Nanobody variants against a pyruvate/ketoisovalerate oxidoreductase domain

The surface covered by this nanobody has three parts: a helix bearing small and nonpolar side chains, the exposed edge of a neighboring beta strand, and the lysine-bearing end of another helix with its adjoining loop. It belongs to a pyruvate/ketoisovalerate oxidoreductase catalytic domain-containing protein from Clostridiaceae bacterium BRH_c20a.

Target sequence: MASVALANYAMKKGLEVLGTETIGSAQRGGSVVSHMRISDKKIHSPLVPNGRADILIGFEPIEAVRNIHFLNPKGKFIINNYPVPTIFCNMGMEEYPSEEEILGALKARCAQGYVIGASEKAKEMGTLMMTNVIMLGALAGIEPFFEKQELERVIAKLLPKKVLEQNLLAYEVGYKMVTNSEANAVTA

Starting nanobody: QVQLQESGGGLVQAGGSLRLSCAASGNIFRVNIMGWYRQAPGKEREFVAGIARNGNADYADSVKGRFTISRDNAKNTVYLQMNSLKPEDTAVYYCAVFAQLATPRLISQVYWGQGTQVTVSS

Predicted complex (target, then binder):
């Protein structure tokens, strides 16, 4: 849903979009990384080169760290602080890093970022399924290219009527998490 | 790759109707978003109407109530029924889609049609 929303937003602005998903190592549970490139010019490759991503959106903290090498040091990150230990961690074959270790790795790479409790908030609001919408609200709050009201309209189109009102509230919550004067900014 | 075939444009008198269609073909797994855009001479391309896979549609304010977008998911085809046409609707109309390809890497891309001319005479 998140990638479709961002692509639709870019389409409404008449832009080119090229994206792909890659699957990580089977030794680490086969995580999925989504690449999306948006441009006013033709895009020749779907993969974002190392160091060339403008924005990293991490739904799980250690996966964000594993992929931080894609992020431009002058870029931005938004991390959902919701650890999901791999099967290897649950079996005692790996340890999940501490919050301090994760933040250290993120800050070492990039000066602009936010760590937010999107999944925790989504659960409080009734369902983890709203996590994506909260993260998109946060994206609108940190990146001017994604205008708040325009991205909201795009998201609304993708949602069933039954869940629309609650999810639009979740979008606003996500936006406020990064734009409030008490925001959860992480600086190097 | 995905190819878009637009049809249905032409010349019509003010107050008249036209129906545009656009079929997406190629190695398609799924077409997520389909839409119509237009560009009049000397103006930028603007959004006209879009439709999600679930059938939810949105419209530019200038066409609400006059234009209806619909899609046939089995045929990967989008339609634009344009009623009560005005001279201001004169433009080249472009189909656009966001599609996922039937490839192991799950490539997705926005594709743009070549455009079809709609001319509304006074």
């Amino acid at each position: 849903m998140a990638s479709v929303a961002l692509a639709n937003y870019a389409m409404k602005k008449g832009l080119e979009v090229l994206g792909t998903e890659t699957i990580g190592s089977a030794q680490r549970g086969g995580s999925v990384v989504s690449h999306m490139r948006i441009s006013d010019k033709k895009i020749h490759s779907p993969l974002v080169p190392n160091g060339r991503a403008d924005i990293l959106i991490g739904f799980e903290p250690i996966e964000a760290v594993r992929n931080i090498h894609f992020l431009n040091p002058k870029g931005k990150f938004i991390i959902n602080n919701y650890p999901v230990p791999t099967i290897f961690c649950n079996m005692g074959m790996e340890e999940y890093p501490s919050e301090e270790e994760i933040l250290g790795a993120l800050k070492a790479r990039c000066a602009q970022g936010y760590v937010i409790g999107a999944s925790e908030k989504a659960k409080e609001m009734g369902t983890l399924m709203m996590t994506n919408v909260i993260m998109l609200g946060a994206l609108a709050g940190i990146e001017p290219f994604f205008e708040k009201q325009e991205l909201e309209r795009v998201i609304a189109k993708l949602l069933p009527k039954k869940v629309l009102e609650q999810n639009l509230l979740a979008y606003e919550v996500g936006y406020k998490m990064v734009t409030n004067s008490e925001a959860n900014a992480v600086t190097a | 790759q995905v190819q878009l075939q637009e049809s249905g444009g032409g010349l019509v008198q003010a107050g008249g109707s036209l129906r545009l269609s656009c079929a997406a073909s190629g190695n398609i797994f799924r077409v997520n978003i389909m839409g119509w855009y237009r560009q009049a001479p000397g103006k930028e391309r603007e959004f006209v109407a879009g439709i999600a896979r679930n059938g939810n549609a949105d419209y530019a304010d200038s066409v609400k109530g006059r234009f209806t977008i619909s899609r046939d998911n089995a045929k990967n085809t989008v339609y634009l029924q344009m009623n009560s046409l005005k001279p201001e609707d004169t433009a080249v109309y472009y189909c656009a889609v966001f599609a996922q390809l039937a490839t192991p890497r799950l490539i997705s891309q926005v594709y743009w049609g070549q455009g079809t001319q709609v001319t509304v005479s006074s």

Binding has not been measured, and every structure and outcome here is a computed prediction. Residues are numbered sequentially along each chain, without an antibody numbering scheme. Each design is made from the running best and compared with it, beginning with the starting nanobody.

What happens with Phe98Ile, in the binder's CDR3 loop? The edit is predicted to be severely damaging. Phe98 rests against Val4 and Ala7 of the target helix, and with isoleucine the nanobody cannot be placed reliably. A shorter, branched side chain probably fails to fill the space that the ring occupies.

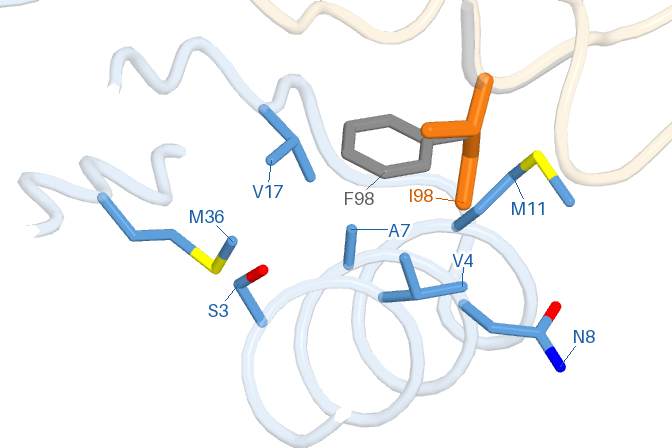
Phe98Ile is shown with the old side chain in gray, the new one in orange and target residues, including Val4, Ala7 and Met11, in blue. The close-ups each come from a single predicted structure, whose polar contacts are dashed; the text goes by what most predictions agree on, which may be fewer bonds.

How does Val110Phe, further along CDR3, fare? Heavy damage is predicted. Val110 touches target Met11 and Val17 while its backbone hydrogen bonds to that of Val17. The phenylalanine design has no dependable modelled complex, which suggests that a ring is too bulky where helix and strand meet.

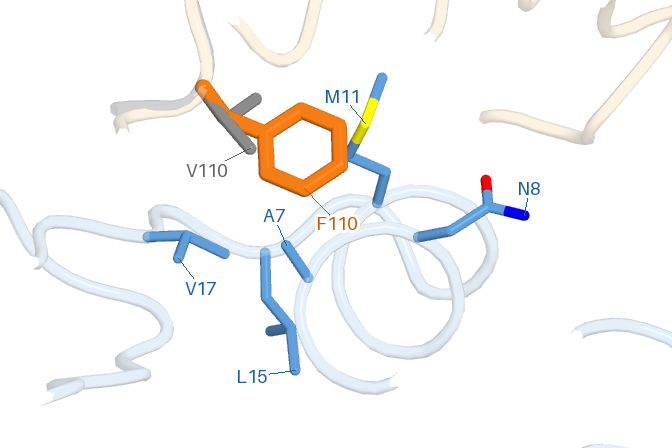
Val110Phe is overlaid on the earlier design's pose, near target Met11 and Val17.

What does Asp58Ala do in CDR2? It is predicted to be highly damaging. Asp58 forms salt bridges with target Lys12 and Lys157, linking two parts of the surface. Alanine can make neither, and the binder's position becomes uncertain, so the carboxylate appears to act as an anchor.

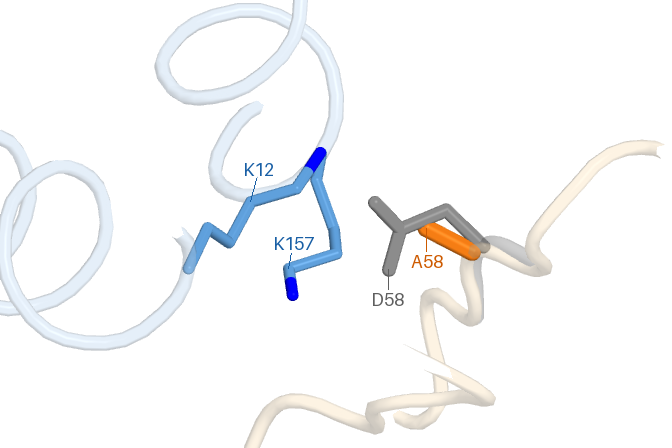
Asp58Ala is superimposed on the earlier pose, with target Lys12 and Lys157.

What follows from Gln109Phe in CDR3? This design is predicted to suffer major damage. Gln109 lies against Leu18 of the target strand. Phenylalanine might seem a natural partner for leucine, but no trustworthy arrangement emerges, leaving no contacts to explain the loss.

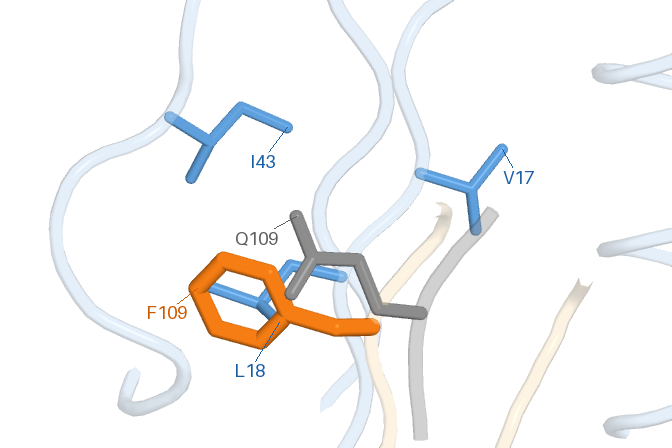
Gln109Phe appears beside target Val17, Leu18 and Ile43.

How does the CDR3 edit Ser108Asn compare? It is predicted to be damaging. Both residues make a backbone hydrogen bond with target Gly19, but the nearby backbone bond between binder Arg105 and target Glu21 disappears. Asparagine may shift the loop while offering no new contact in return.

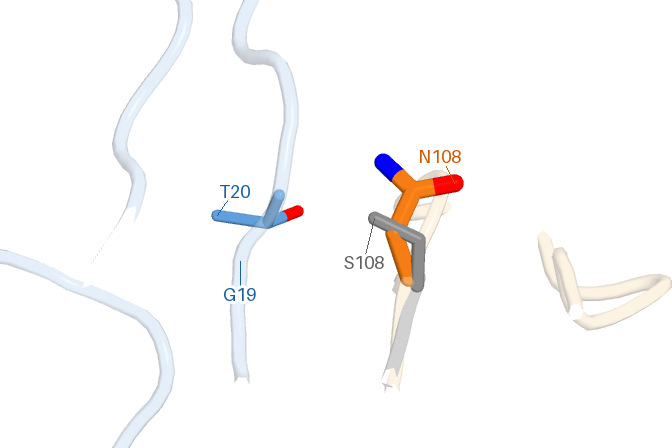
Ser108Asn is drawn with target Gly19 and Thr20.

What is the effect of Leu106Arg, also in CDR3? The edit is predicted to be advantageous, and this design becomes the running best. Leucine only grazes target Gly19, Thr20 and Glu21, whereas arginine lies along Glu21 and forms a salt bridge with it. Binder Arg105 loses its backbone bond to Glu21 here too, but the new charge pair seems to more than compensate.

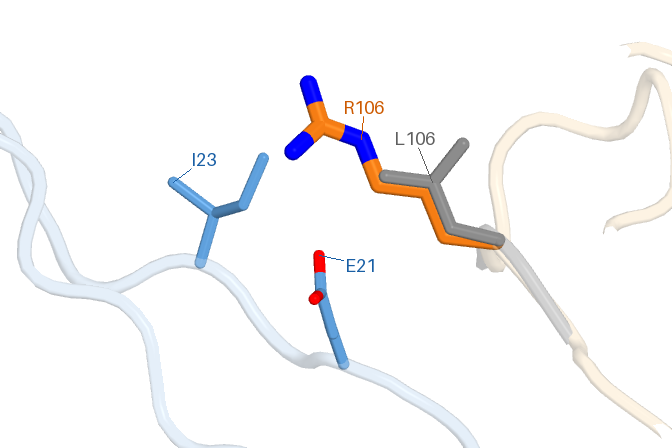
Leu106Arg is shown near target Glu21 and Ile23.

With Arg106 carried forward, what does Asn56Gln do in CDR2? The prediction is that it is damaging. Asn56 sits against target Lys157 and hydrogen bonds to the backbone of both Lys157 and Leu159. Glutamine keeps only the Leu159 bond, probably because its extra carbon displaces the amide. Elsewhere, binder Phe98 loses touch with target Val4, and gains such as binder Ile107 meeting target Pro46 do not make up the difference.

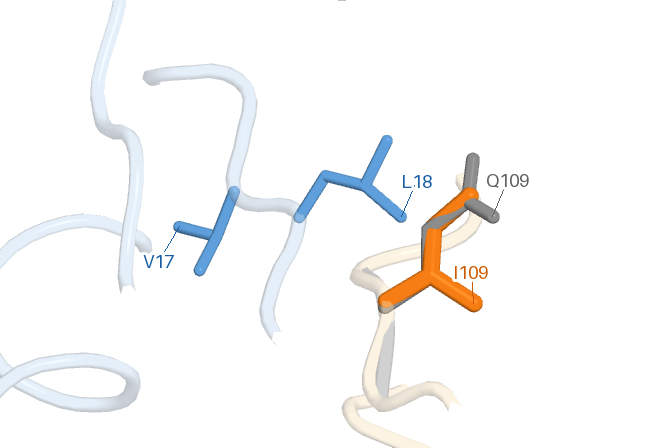
Gln109Ile is drawn beside target Val17 and Leu18.



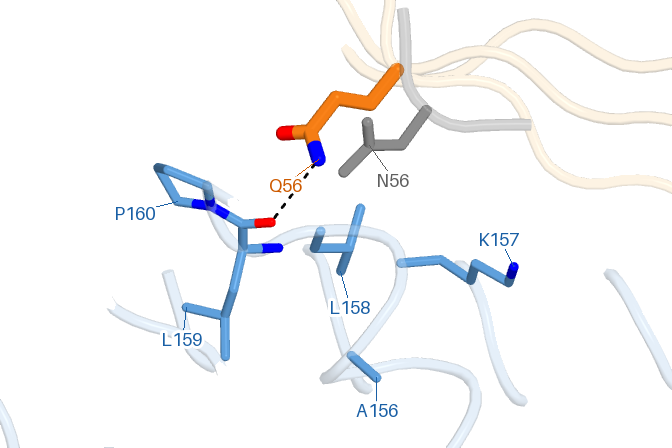
Asn56Gln is seen with target residues Ala156 through Pro160.

And how does Gln109Ile, the CDR3 design that comes between Leu106Arg and Asn56Gln, compare with the same running best? It is predicted to be damaging. Isoleucine touches target Leu18 just as glutamine does, and binder Arg105 gains contact with target Thr20, so the contacts do not account for the decline.

What about Asn56Asp? It too is predicted to be damaging. Aspartate has almost the shape of asparagine, yet it only brushes target Lys157 and Leu159, although binder Ile107 again reaches target Pro46. A likely reason is that a carboxylate cannot donate hydrogen bonds to backbone carbonyls as an amide can.

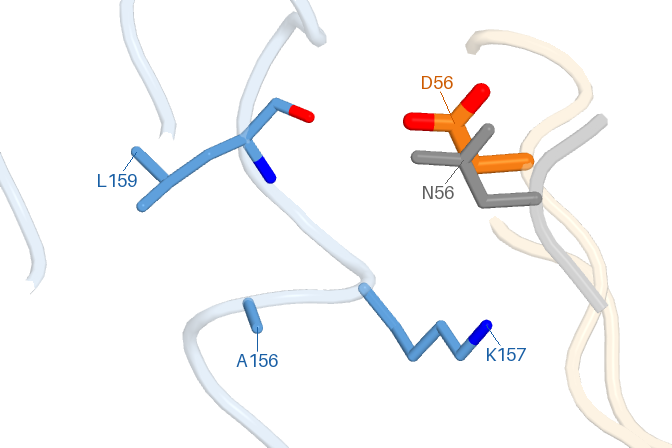
Asn56Asp appears with target Ala156, Lys157 and Leu159.

What happens when Asn56Ile and Phe98Val come together? The pair is predicted to be severely damaging. The running best uses Asn56 to bond to the target backbone and Phe98 to cover target Val4, Ala7 and Met11. With both replaced, no convincing complex is modelled. Either loss could matter, and this design cannot separate them.

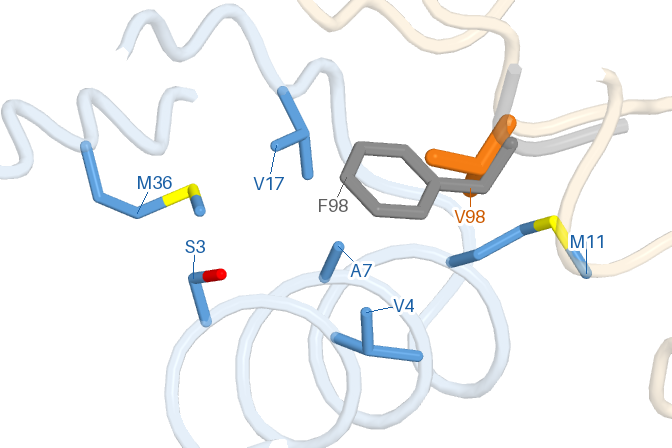
The Phe98Val edit is shown among target residues including Val4, Ala7 and Met11.

How does Asn56Met fare alone? Damage is the predicted result. Methionine still leans on target Lys157 but makes neither of asparagine's hydrogen bonds to the target backbone. Nonpolar contact seems a poor substitute for them.

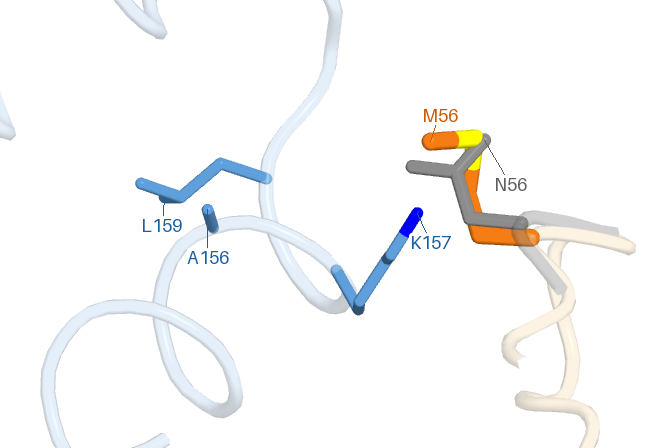
Asn56Met is drawn near target Ala156, Lys157 and Leu159.

What does Val110Ile do? It is predicted to be tolerated, with no clear change, so the running best keeps valine. Isoleucine preserves the contacts with target Met11 and Val17, including the backbone bond, and also reaches Glu16. Binder Trp112 loses contact with target Gly14, while binder Arg105 regains its backbone bond to Glu21 and Asp58 its salt bridge to Lys157. These shifts may roughly cancel.

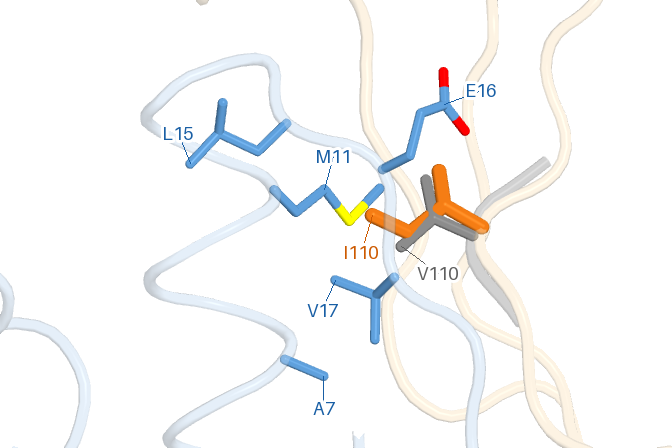
Val110Ile is seen with target residues including Met11, Glu16 and Val17.

What comes of combining Phe98Tyr and Ser108Tyr in CDR3? Together they are predicted to be advantageous, and both enter the running best. Tyr98 covers target Val4, Ala7 and Met11 as phenylalanine does. Tyr108 keeps the backbone bond to target Gly19 and adds packing against Gly19 and Glu21. The backbone of binder Arg106 also takes over the bond to target Thr20 from Arg105 and pairs with Glu21. The fuller contact along the strand is a plausible explanation, but neither edit is tested alone, so neither can take the credit.

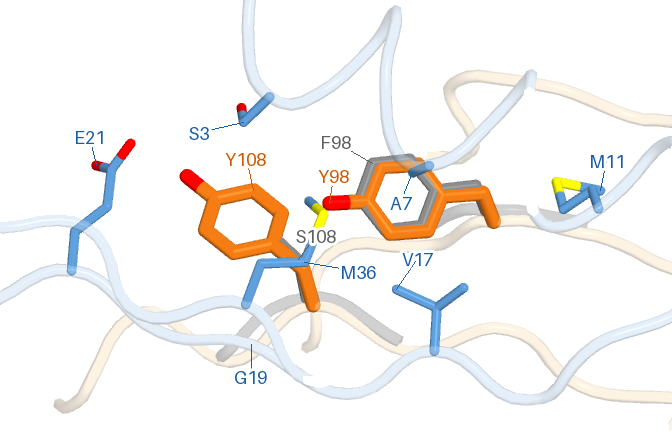
Phe98Tyr and Ser108Tyr are shown with target residues including Ala7, Met11, Gly19 and Glu21.

How do Gly50Ser and Asn56Trp work together in CDR2? They are predicted to be highly damaging. Gly50 has only marginal contact with target Lys157, and serine makes no consistent contact at all. Trp56 spreads over target Lys157, Leu159 and Lys161 but gives up asparagine's hydrogen bond to the Lys157 backbone. That loss fits the other results at position 56, although the serine may also contribute.

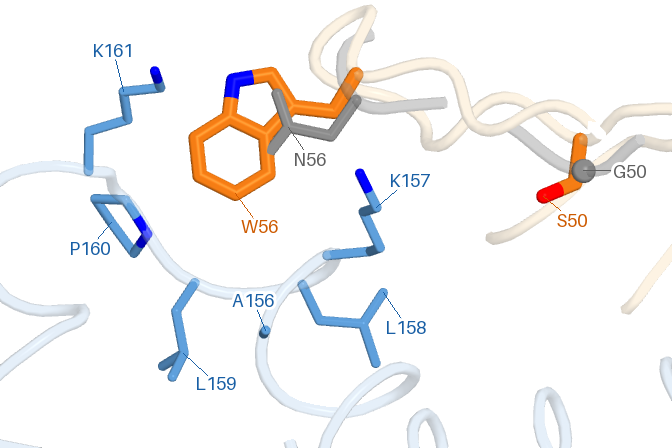
Asn56Trp and Gly50Ser appear with target residues Ala156 through Lys161.

What is the effect of Ile33Ser in CDR1? The prediction is an advantageous one, and Ser33 joins the running best. Isoleucine touches target Val4, Asn8 and Met11, and serine exchanges that packing for a hydrogen bond to Asn8. A small hydroxyl group probably suits this polar spot on the helix better than a branched hydrocarbon does.

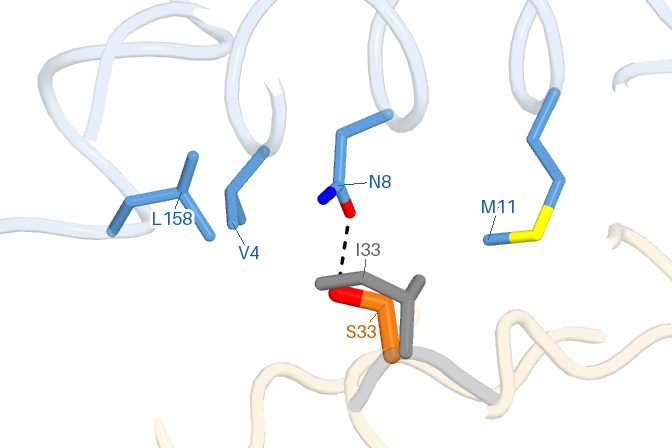
Ile33Ser is drawn with target Val4, Asn8, Met11 and Leu158.

On this background, what does Val110Trp do? Severe damage is predicted. Tryptophan still touches target Met11 and Val17, reaches Asn8 and bonds to the backbone of Ala7, but the backbone pairing with Val17 is gone. Despite some gains elsewhere, binder Tyr37 loses its bond to target Met11 and its contact with Lys12, and binder Asn56 no longer rests on Lys157. The large ring seems to wedge the interface out of alignment.

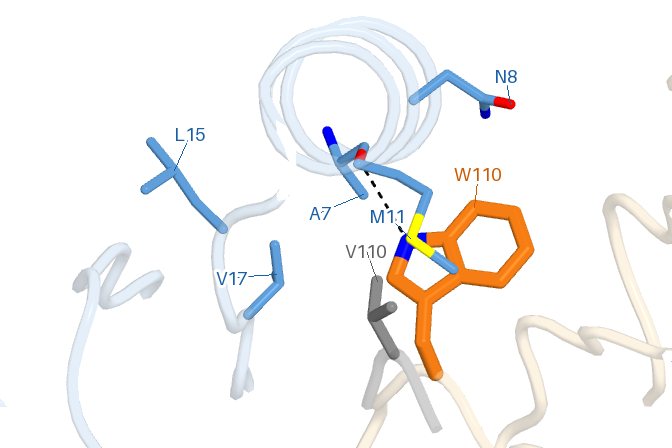
Val110Trp is shown among target Ala7, Asn8, Met11, Leu15 and Val17.

How does Val110Ile fare now that the binder carries Ser33, Tyr98 and Tyr108? This time it is predicted to be damaging. Isoleucine makes the same contacts as valine with target Met11 and Val17, so these offer no explanation. An edit that is tolerated in one design need not be tolerated in a close relative.

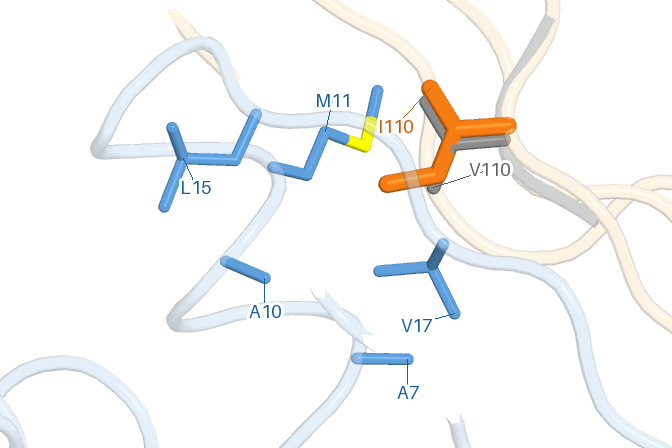
Val110Ile appears beside target residues including Ala10, Met11 and Val17.

What happens with Asp58Gln in CDR2? It is predicted to be strongly damaging. Glutamine stays against target Lys157 and hydrogen bonds to Lys12 and the backbone of Arg153, but aspartate's salt bridges to the lysines are lost. Taken with the alanine result, this suggests that the position needs negative charge.

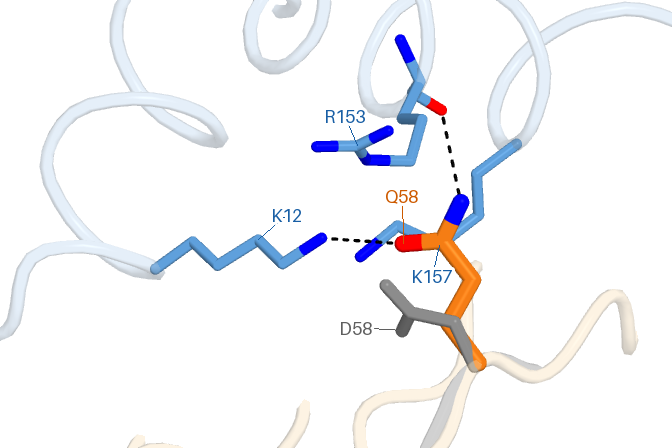
Asp58Gln is drawn with target Lys12, Arg153 and Lys157.

The best design overall carries Ile33Ser, Phe98Tyr, Leu106Arg and Ser108Tyr. Together they are predicted to be highly advantageous relative to the start, and the interface is modelled with confidence.

Best design: QVQLQESGGGLVQAGGSLRLSCAASGNIFRVNSMGWYRQAPGKEREFVAGIARNGNADYADSVKGRFTISRDNAKNTVYLQMNSLKPEDTAVYYCAVYAQLATPRRIYQVYWGQGTQVTVSS

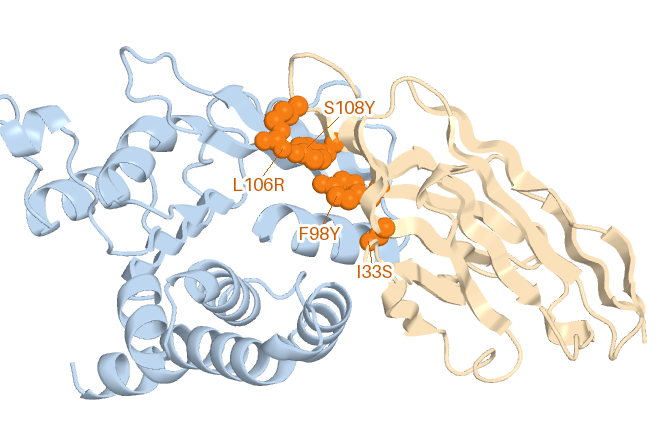
The whole complex is shown with the target in pale blue, the binder in pale orange and the side chains that differ from the start as orange spheres.

Along the target's strand edge, the predictions favor a CDR3 that pairs backbone to backbone, with binder positions 110, 108 and 106 facing target Val17, Gly19 and Glu21. They favor valine at 110, glutamine over the nonpolar residues tried at 109, and arginine at 106 to complement Glu21. Tyrosine at 108 does well in combination with Tyr98, whereas asparagine at 108 does poorly.

Against the target helix, they favor an aromatic ring at binder position 98 over Val4 and Ala7, and a small hydrogen-bonding residue at 33 facing Asn8. Binder framework residues Tyr37, Phe47 and Trp112 cover the stretch from target Met11 to Leu15, though no design varies them. In CDR2, the predictions favor Asp58 between target Lys12 and Lys157, and the short amide of Asn56 against the backbone of target Lys157 and Leu159. The things to avoid are aromatic bulk at 109 or 110, a short branched side chain at 98, a neutral residue at 58, and replacements at 56 that sacrifice hydrogen bonds to the target backbone.